The target was a bacterial short-chain dehydrogenase/reductase (SDR).

Target sequence: MLPRFHQKVAIVTGASSGIGRATAISLAREGARLTICADRNVQGLEETRQMISELNAECLAIQVDVRNQAAVEACVQQTLERYGTIDILVNNAGTAQFVPFPMMQNEEYDRVMDINLRGTFFFCRAVIPTMIKNDYGKIVNVTSIMGDIGAVGQSIYNASKGAAKLLTQGIAVDVTGKNINVNAVAPGMVVTNLTERMLAQEQTEKFFLERIPKRRIGAPEDVAPAILFLCSDEASYIHGTTLVVDGGMICTR

Starting minibinder sequence: GLKQQLEAWLEFFEELRDNNEFTPDNVFVLFTFLSDSDESDDDDEALDIVDKIIEVFLEYLKQQ

A model of the two together, with the target as the first chain:
């Protein structure tokens, strides 16, 4: 019996740590061949490549700023040259924001929109011609529960993640009649190096756990299975949707 | 970048503390910001600022 992603070719952005790393490793463990991307954390990207290599899986690691159209196109071309196809795209690269709206400058607006939305658009546009030609593709855009609500200091971040959700739907409609699925995953609270410092304090951990029905903070390994499911052939009738993976946090309202 | 935005968070939390205006939503937003922060930004200076933010929040919790 072949692994779920046997010989599938996947591109994962934002793969130097966190959800992107966990996703890339999980795809490789289940038979995929990988291109992984990151912009600034070159060391973390190489660590992810090494972890994938230890699974005896093929992996290209490419430094890519998702805001750079030429770099995105070169990454896709290198993937095609190495593997001959692209079956799966996981858009996970993103950036956070805290700038009170009256102090918002054009440069910060552009930074967030260019990474979280335009970068998602660039990779989708770059891979879809191949997916149409081969009549096969799986695209998963990683958004956020913060794309569904507003928050102090996050106005453009909220807009960018909400727009990525709607972009997912728009692209899904535009591939009508093709064997291509386009979906999103919206994570909630996820353990990172920065959040671990808050969680090390018992009082702060208790404060956050009281607000999450599953009574634990999510790990990247809680989100990756949802992404993999949406990338699988078992999800072929799931199209244009956003799967929330937040331990029940957002639904407690 | 991240350090500049973390300094803005620290100033915001200090204001919330000084005005007794902390809410659960303010604290949730901080955590989601930290959770969504980019992979390249975990240097010692960023972590020091995060520690200061936590100290302000812990002072608030002690008053509760």
């Amino acid at each position: 019996m072949l692994p779920r992603f046997h010989q599938k070719v996947a591109i994962v952005t934002g793969a130097s740590s966190g959800i992107g790393r966990a996703t890339a490793i999980s795809l490789a463990r289940e038979g995929a061949r990988l291109t992984i991307c990151a912009d600034r954390n070159v060391q973390g990207l190489e660590e992810t490549r090494q972890m994938i290599s230890e699974l005896n899986a093929e992996c290209l690691a490419i430094q890519v700023d998702v805001r750079n159209q030429a770099a995105v196109e070169a990454c896709v071309q290198q993937t095609l040259e190495r593997y001959g196809t692209i079956d799966i795209l996981v858009n996970n690269a993103g950036t956070a924001q805290f700038v009170p709206f009256p102090m918002m400058q054009n440069e910060e607006y552009d930074r967030v929109m260019d990474i979280n939305l335009r970068g998602t658009f660039f990779f989708c546009r770059a891979v879809i011609p191949t997916m149409i030609k081969n009549d096969y593709g799986k695209i998963v855009n990683v958004t956020s529960i913060m794309g569904d609500i507003g928050a102090v200091g996050q106005s453009i971040y909220n807009a960018s993640k909400g727009a990525a959700k709607l972009l997912t739907q728009g692209i899904a409609v535009d591939v009508t009649g093709k064997n291509i699925n386009v979906n999103a995953v919206a994570p909630g609270m996820v353990v990172t190096n920065l959040t671990e410092r808050m969680l090390a304090q018992e009082q702060t951990e208790k404060f956050f756990l009281e607000r999450i029905p599953k009574r634990r903070i999510g790990a990247p390994e809680d989100v990756a299975p949802a992404i993999l499911f949406l990338c699988s052939d078992e999800a072929s009738y799931i199209h244009g949707t956003t799967l929330v993976v937040d331990g029940g946090m957002i639904c407690t309202r | 970048g991240l350090k500049q935005q973390l300094e803005a968070w620290l100033e915001f939390f200090e204001e919330l503390r000084d005005n007794n205006e902390f809410t659960p939503d303010n604290v949730f937003v901080l955590f989601t910001f930290l959770s969504d922060s980019d992979e390249s930004d975990d240097d010692d200076e960023a972590l020091d600022i995060v520690d200061k933010i936590i100290e302000v929040f812990l002072e608030y919790l002690k008053q509760q």

All structures and effects on binding were computed predictions, not measurements.

## Mutant 1: F28G

F28G weakened predicted binding relative to the parent sequence, here the starting design. In binder helix 2, F28 had rested against target M189, F208, R211 and M249. The glycine mutant could not be placed reliably, perhaps because glycine both removes that packing and destabilizes helices.

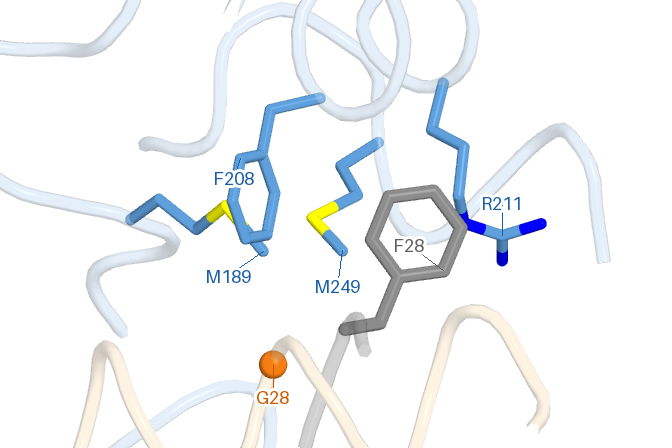
F28G near target M189, F208, R211 and M249, with the old side chain gray, the new one orange and target residues blue. Throughout, dashed lines are the polar contacts of just the one model drawn; the discussion ignores those that don't recur across predictions.

## Mutant 2: F31H

F31H was predicted to make a worse binder. F31, also in helix 2, had nestled among target M189, T195, L199, F208 and I217. No dependable pose emerged with histidine, whose smaller, polar ring probably suited these largely hydrophobic surroundings poorly.

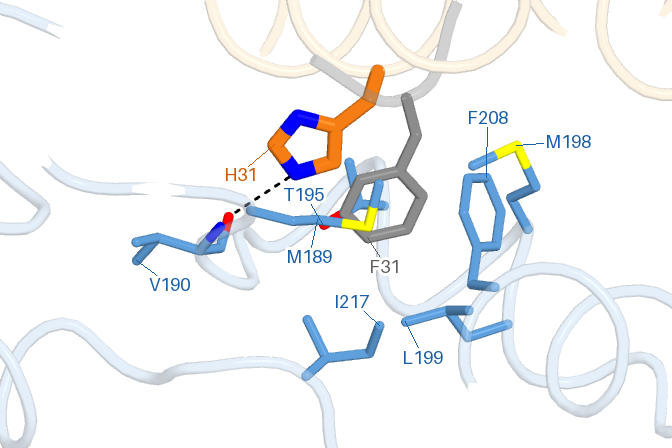
F31H among target M189, T195, L199, F208 and I217.

## Mutant 3: D38Q

The binder carrying D38Q roughly matched the parent sequence in modelled binding. The loop aspartate had only grazed target R40, and glutamine merely brushed target G14 and N92. Neither seemed to contribute much, and the binder kept D38.

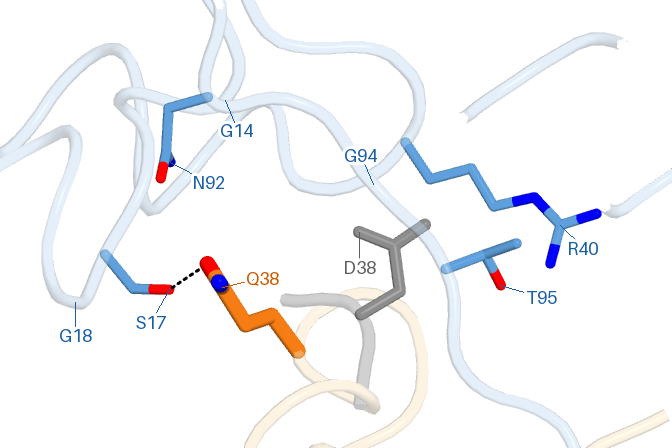
D38Q near target G14, R40 and N92.

## Mutant 4: S37G

With S37G, computed binding fell below that of the parent sequence. This loop serine had scarcely reached target A96 and L194, yet the mutant's placement became uncertain. The contacts did not explain the loss, though added flexibility just after helix 2 may have mattered.

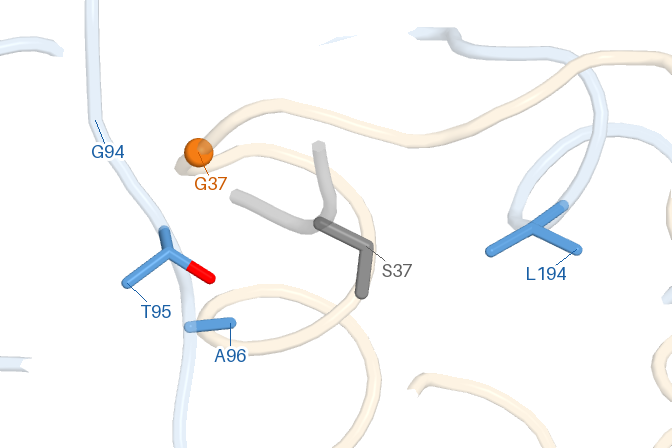
S37G overlaid on the earlier design's pose, near target A96 and L194.

## Mutant 5: I54E

I54E was predicted to be about neutral and was not kept. In binder helix 3, I54 had leaned on target R197 and M198. Glutamate stayed against M198, reached target Q201 and hydrogen-bonded to target T204, so new polar contacts may have offset the lost packing.

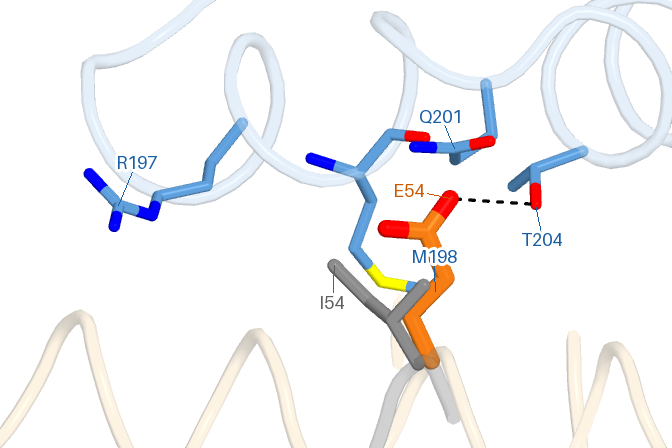
I54E beside target R197, M198, Q201 and T204.

## Mutant 6: W9M

The binder carrying W9M outperformed the parent sequence in predicted binding, and the edit was carried forward. Both side chains lay against target F98 from binder helix 1. Elsewhere, binder A8 left F98, binder V29 traded target Q154 for F98 and V152, and binder E39 gained a hydrogen bond to target N193. The slimmer, flexible methionine may have let the helices settle better around F98.

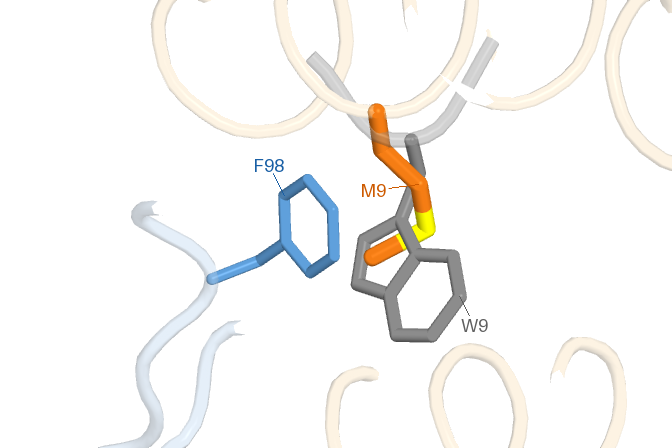
W9M beside target F98.

## Mutant 7: L34F

L34F left predicted binding essentially unchanged and was not kept. In binder helix 2, L34 had touched target L194 and M198. Phenylalanine retained both and added target T195, while its backbone hydrogen-bonded to target T192. Shifts elsewhere may have cancelled the benefit: binder V27 and F28 lost target F208, although F28 picked up target M146 and I149.

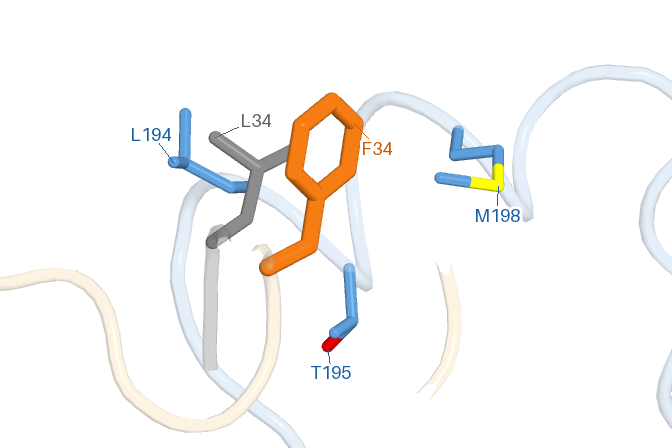
L34F beside target L194, T195 and M198.

## Mutant 8: F57V

F57V was predicted to make a far better binder and joined W9M in the parent sequence. In binder helix 3, F57 had pressed against target T204 and F207, whereas valine only skimmed target M198 and T204. Binder F12 gained target P100 and binder F31 gained target V190, although binder S35 lost its hydrogen bond to the V190 backbone. Valine's own contacts did not explain so large a gain; removing the bulky ring may have eased the fit of the whole binder.

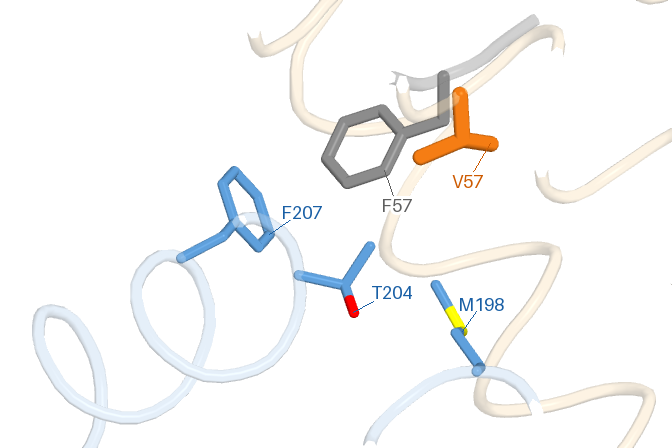
F57V near target M198, T204 and F207.

## Mutant 9: L30D

The binder carrying L30D fell far short of the parent sequence in modelled binding. L30, in binder helix 2, had sat against target M198, and aspartate yielded no trustworthy pose. Burying a charge beside methionine would be costly, and aspartate may also have destabilized the helix.

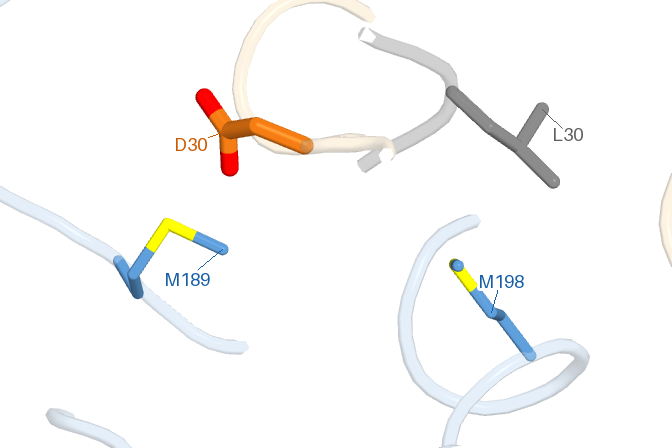
L30D overlaid on the earlier design's pose, near target M189 and M198.

## Mutant 10: L34Y

L34Y sharply weakened predicted binding. In the parent sequence, this helix 2 leucine contacted target L194, T195 and M198, but tyrosine held only L194. Binder F28 also lost target F208, and binder F31 lost target V190. Since phenylalanine had been tolerated, the hydroxyl was a likelier cause than the ring, although that comparison preceded F57V.

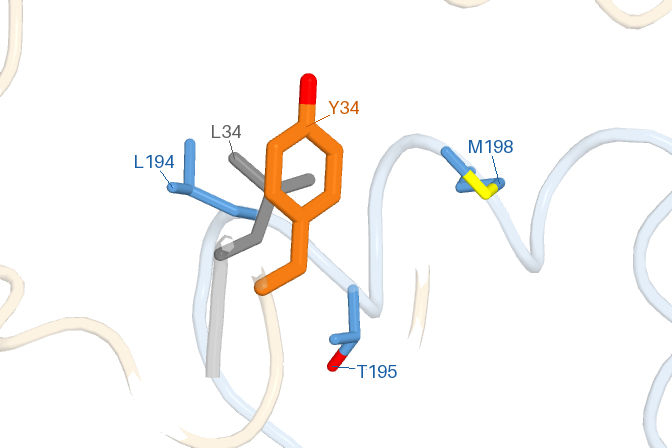
L34Y beside target L194, T195 and M198.

## Mutant 11: D42Y

D42Y gave what was expected to be a better binder, which became the parent sequence. Both residues touched target L194 from the binder's loop, but an aromatic ring probably suited that leucine better than a carboxylate did. Binder F31 gained target I217, binder E39 reached L194, and binder S35 recovered its hydrogen bond to target V190. Some contacts were lost, including a backbone hydrogen bond between binder D36 and target A96.

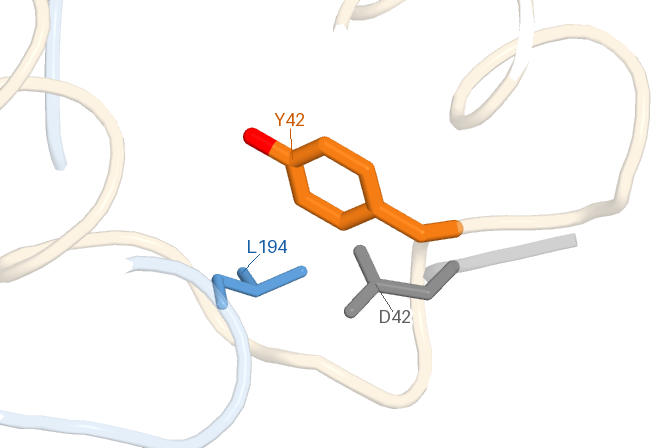
D42Y beside target L194.

## Mutant 12: D36F

The binder carrying D36F underperformed the parent sequence in computed binding. At the end of binder helix 2, D36 had touched target A96 and hydrogen-bonded to target Y157. Phenylalanine spread further, onto target G94, T95 and K161, but could not form that bond, and binder S35 lost its bond to target V190. Broader packing apparently did not repay these polar losses.

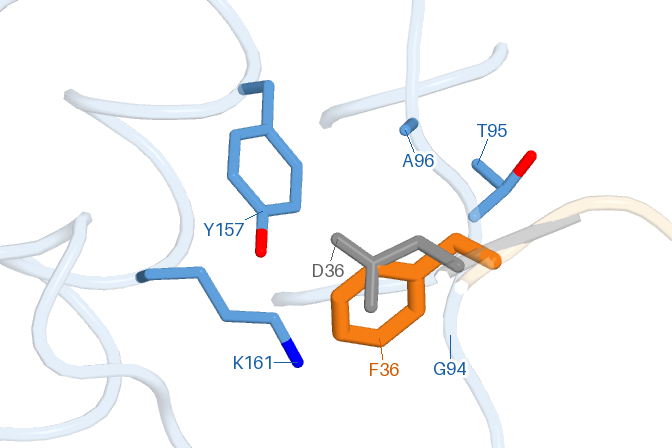
D36F among target G94, T95, A96, Y157 and K161.

## Mutant 13: F28L

With F28L, predicted binding stayed about level, and the parent sequence was retained. From helix 2, leucine preserved the ring's contacts with target F207, F208 and M249 but gave up target M189 and R211. Together with F28G, this suggested that the position needed hydrophobic bulk, though not necessarily a ring.

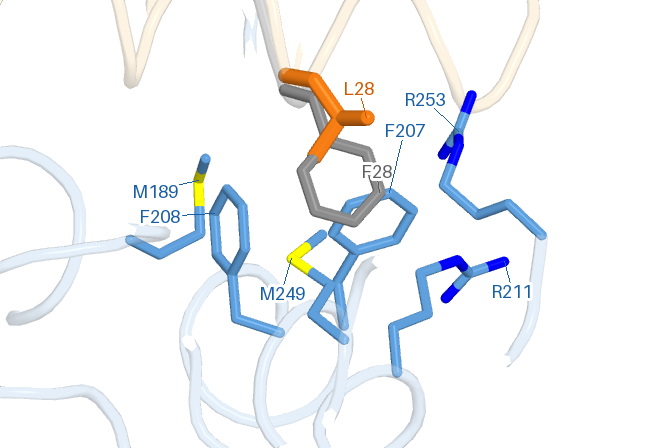
F28L near target M189, F207, F208, R211 and M249.

## Mutant 14: S35L

S35L was modelled as a roughly neutral edit and was not carried forward. In binder helix 2, serine had hydrogen-bonded to the backbone of target V190, whereas leucine lay against target V190 and T195. Binder D36 regained its backbone bond to target A96, while binder F31 lost target I217. These exchanges appeared to balance.

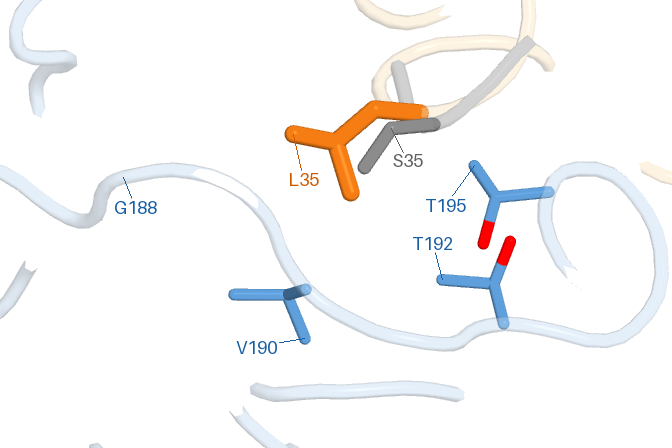
S35L beside target V190 and T195.

## Mutant 15: Q5F

The binder carrying Q5F trailed the parent sequence in predicted binding. From binder helix 1, Q5 had hydrogen-bonded to target E108 and the backbone of target F98. Phenylalanine touched target V99 and E108 but could form neither bond, which probably outweighed new packing elsewhere, such as binder F13 against F98.

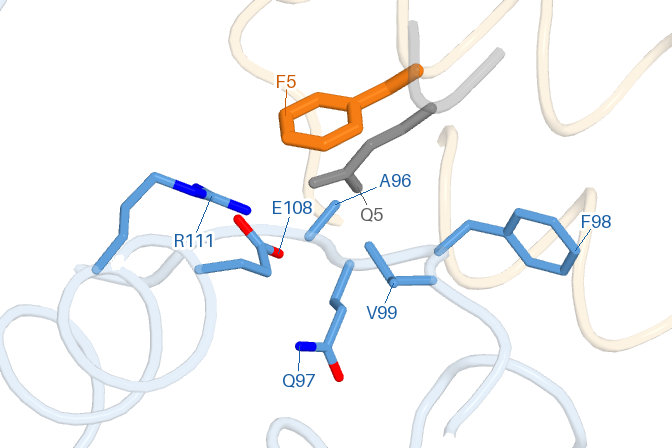
Q5F near target F98, V99 and E108.

## The best design and what the predictions favored

The best design combined W9M, F57V and D42Y. It was predicted to bind far better than the start, with a confidently modelled interface.

Final sequence: GLKQQLEAMLEFFEELRDNNEFTPDNVFVLFTFLSDSDESDYDDEALDIVDKIIEVVLEYLKQQ

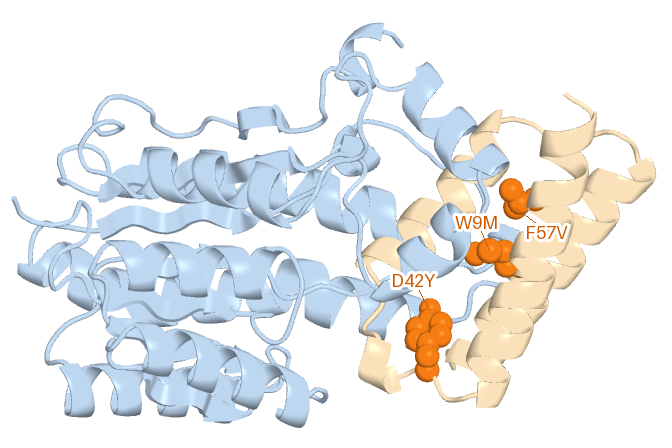
The final complex, with the target pale blue, the binder pale orange and side chains that differ from the start as orange spheres.

The predictions favored a hydrophobic face on binder helix 2, set against target M189, L194, M198 and F208. That meant phenylalanine or leucine at binder positions 28 and 34, leucine at 30 and phenylalanine at 31. Around this face, they favored hydrogen bonds from binder Q5 to target F98 and E108, and from binder D36 to target Y157. They also preferred methionine to tryptophan at binder position 9, valine to phenylalanine at 57, and tyrosine to aspartate at 42. Binder positions 35, 38 and 54 each tolerated the alternative tried.

The binder edits to avoid, by these predictions, were glycine at 28 or 37, polar groups on the hydrophobic face (especially aspartate at 30 or tyrosine at 34, but also histidine at 31), and phenylalanine in place of the hydrogen-bonding side chains at 5 and 36.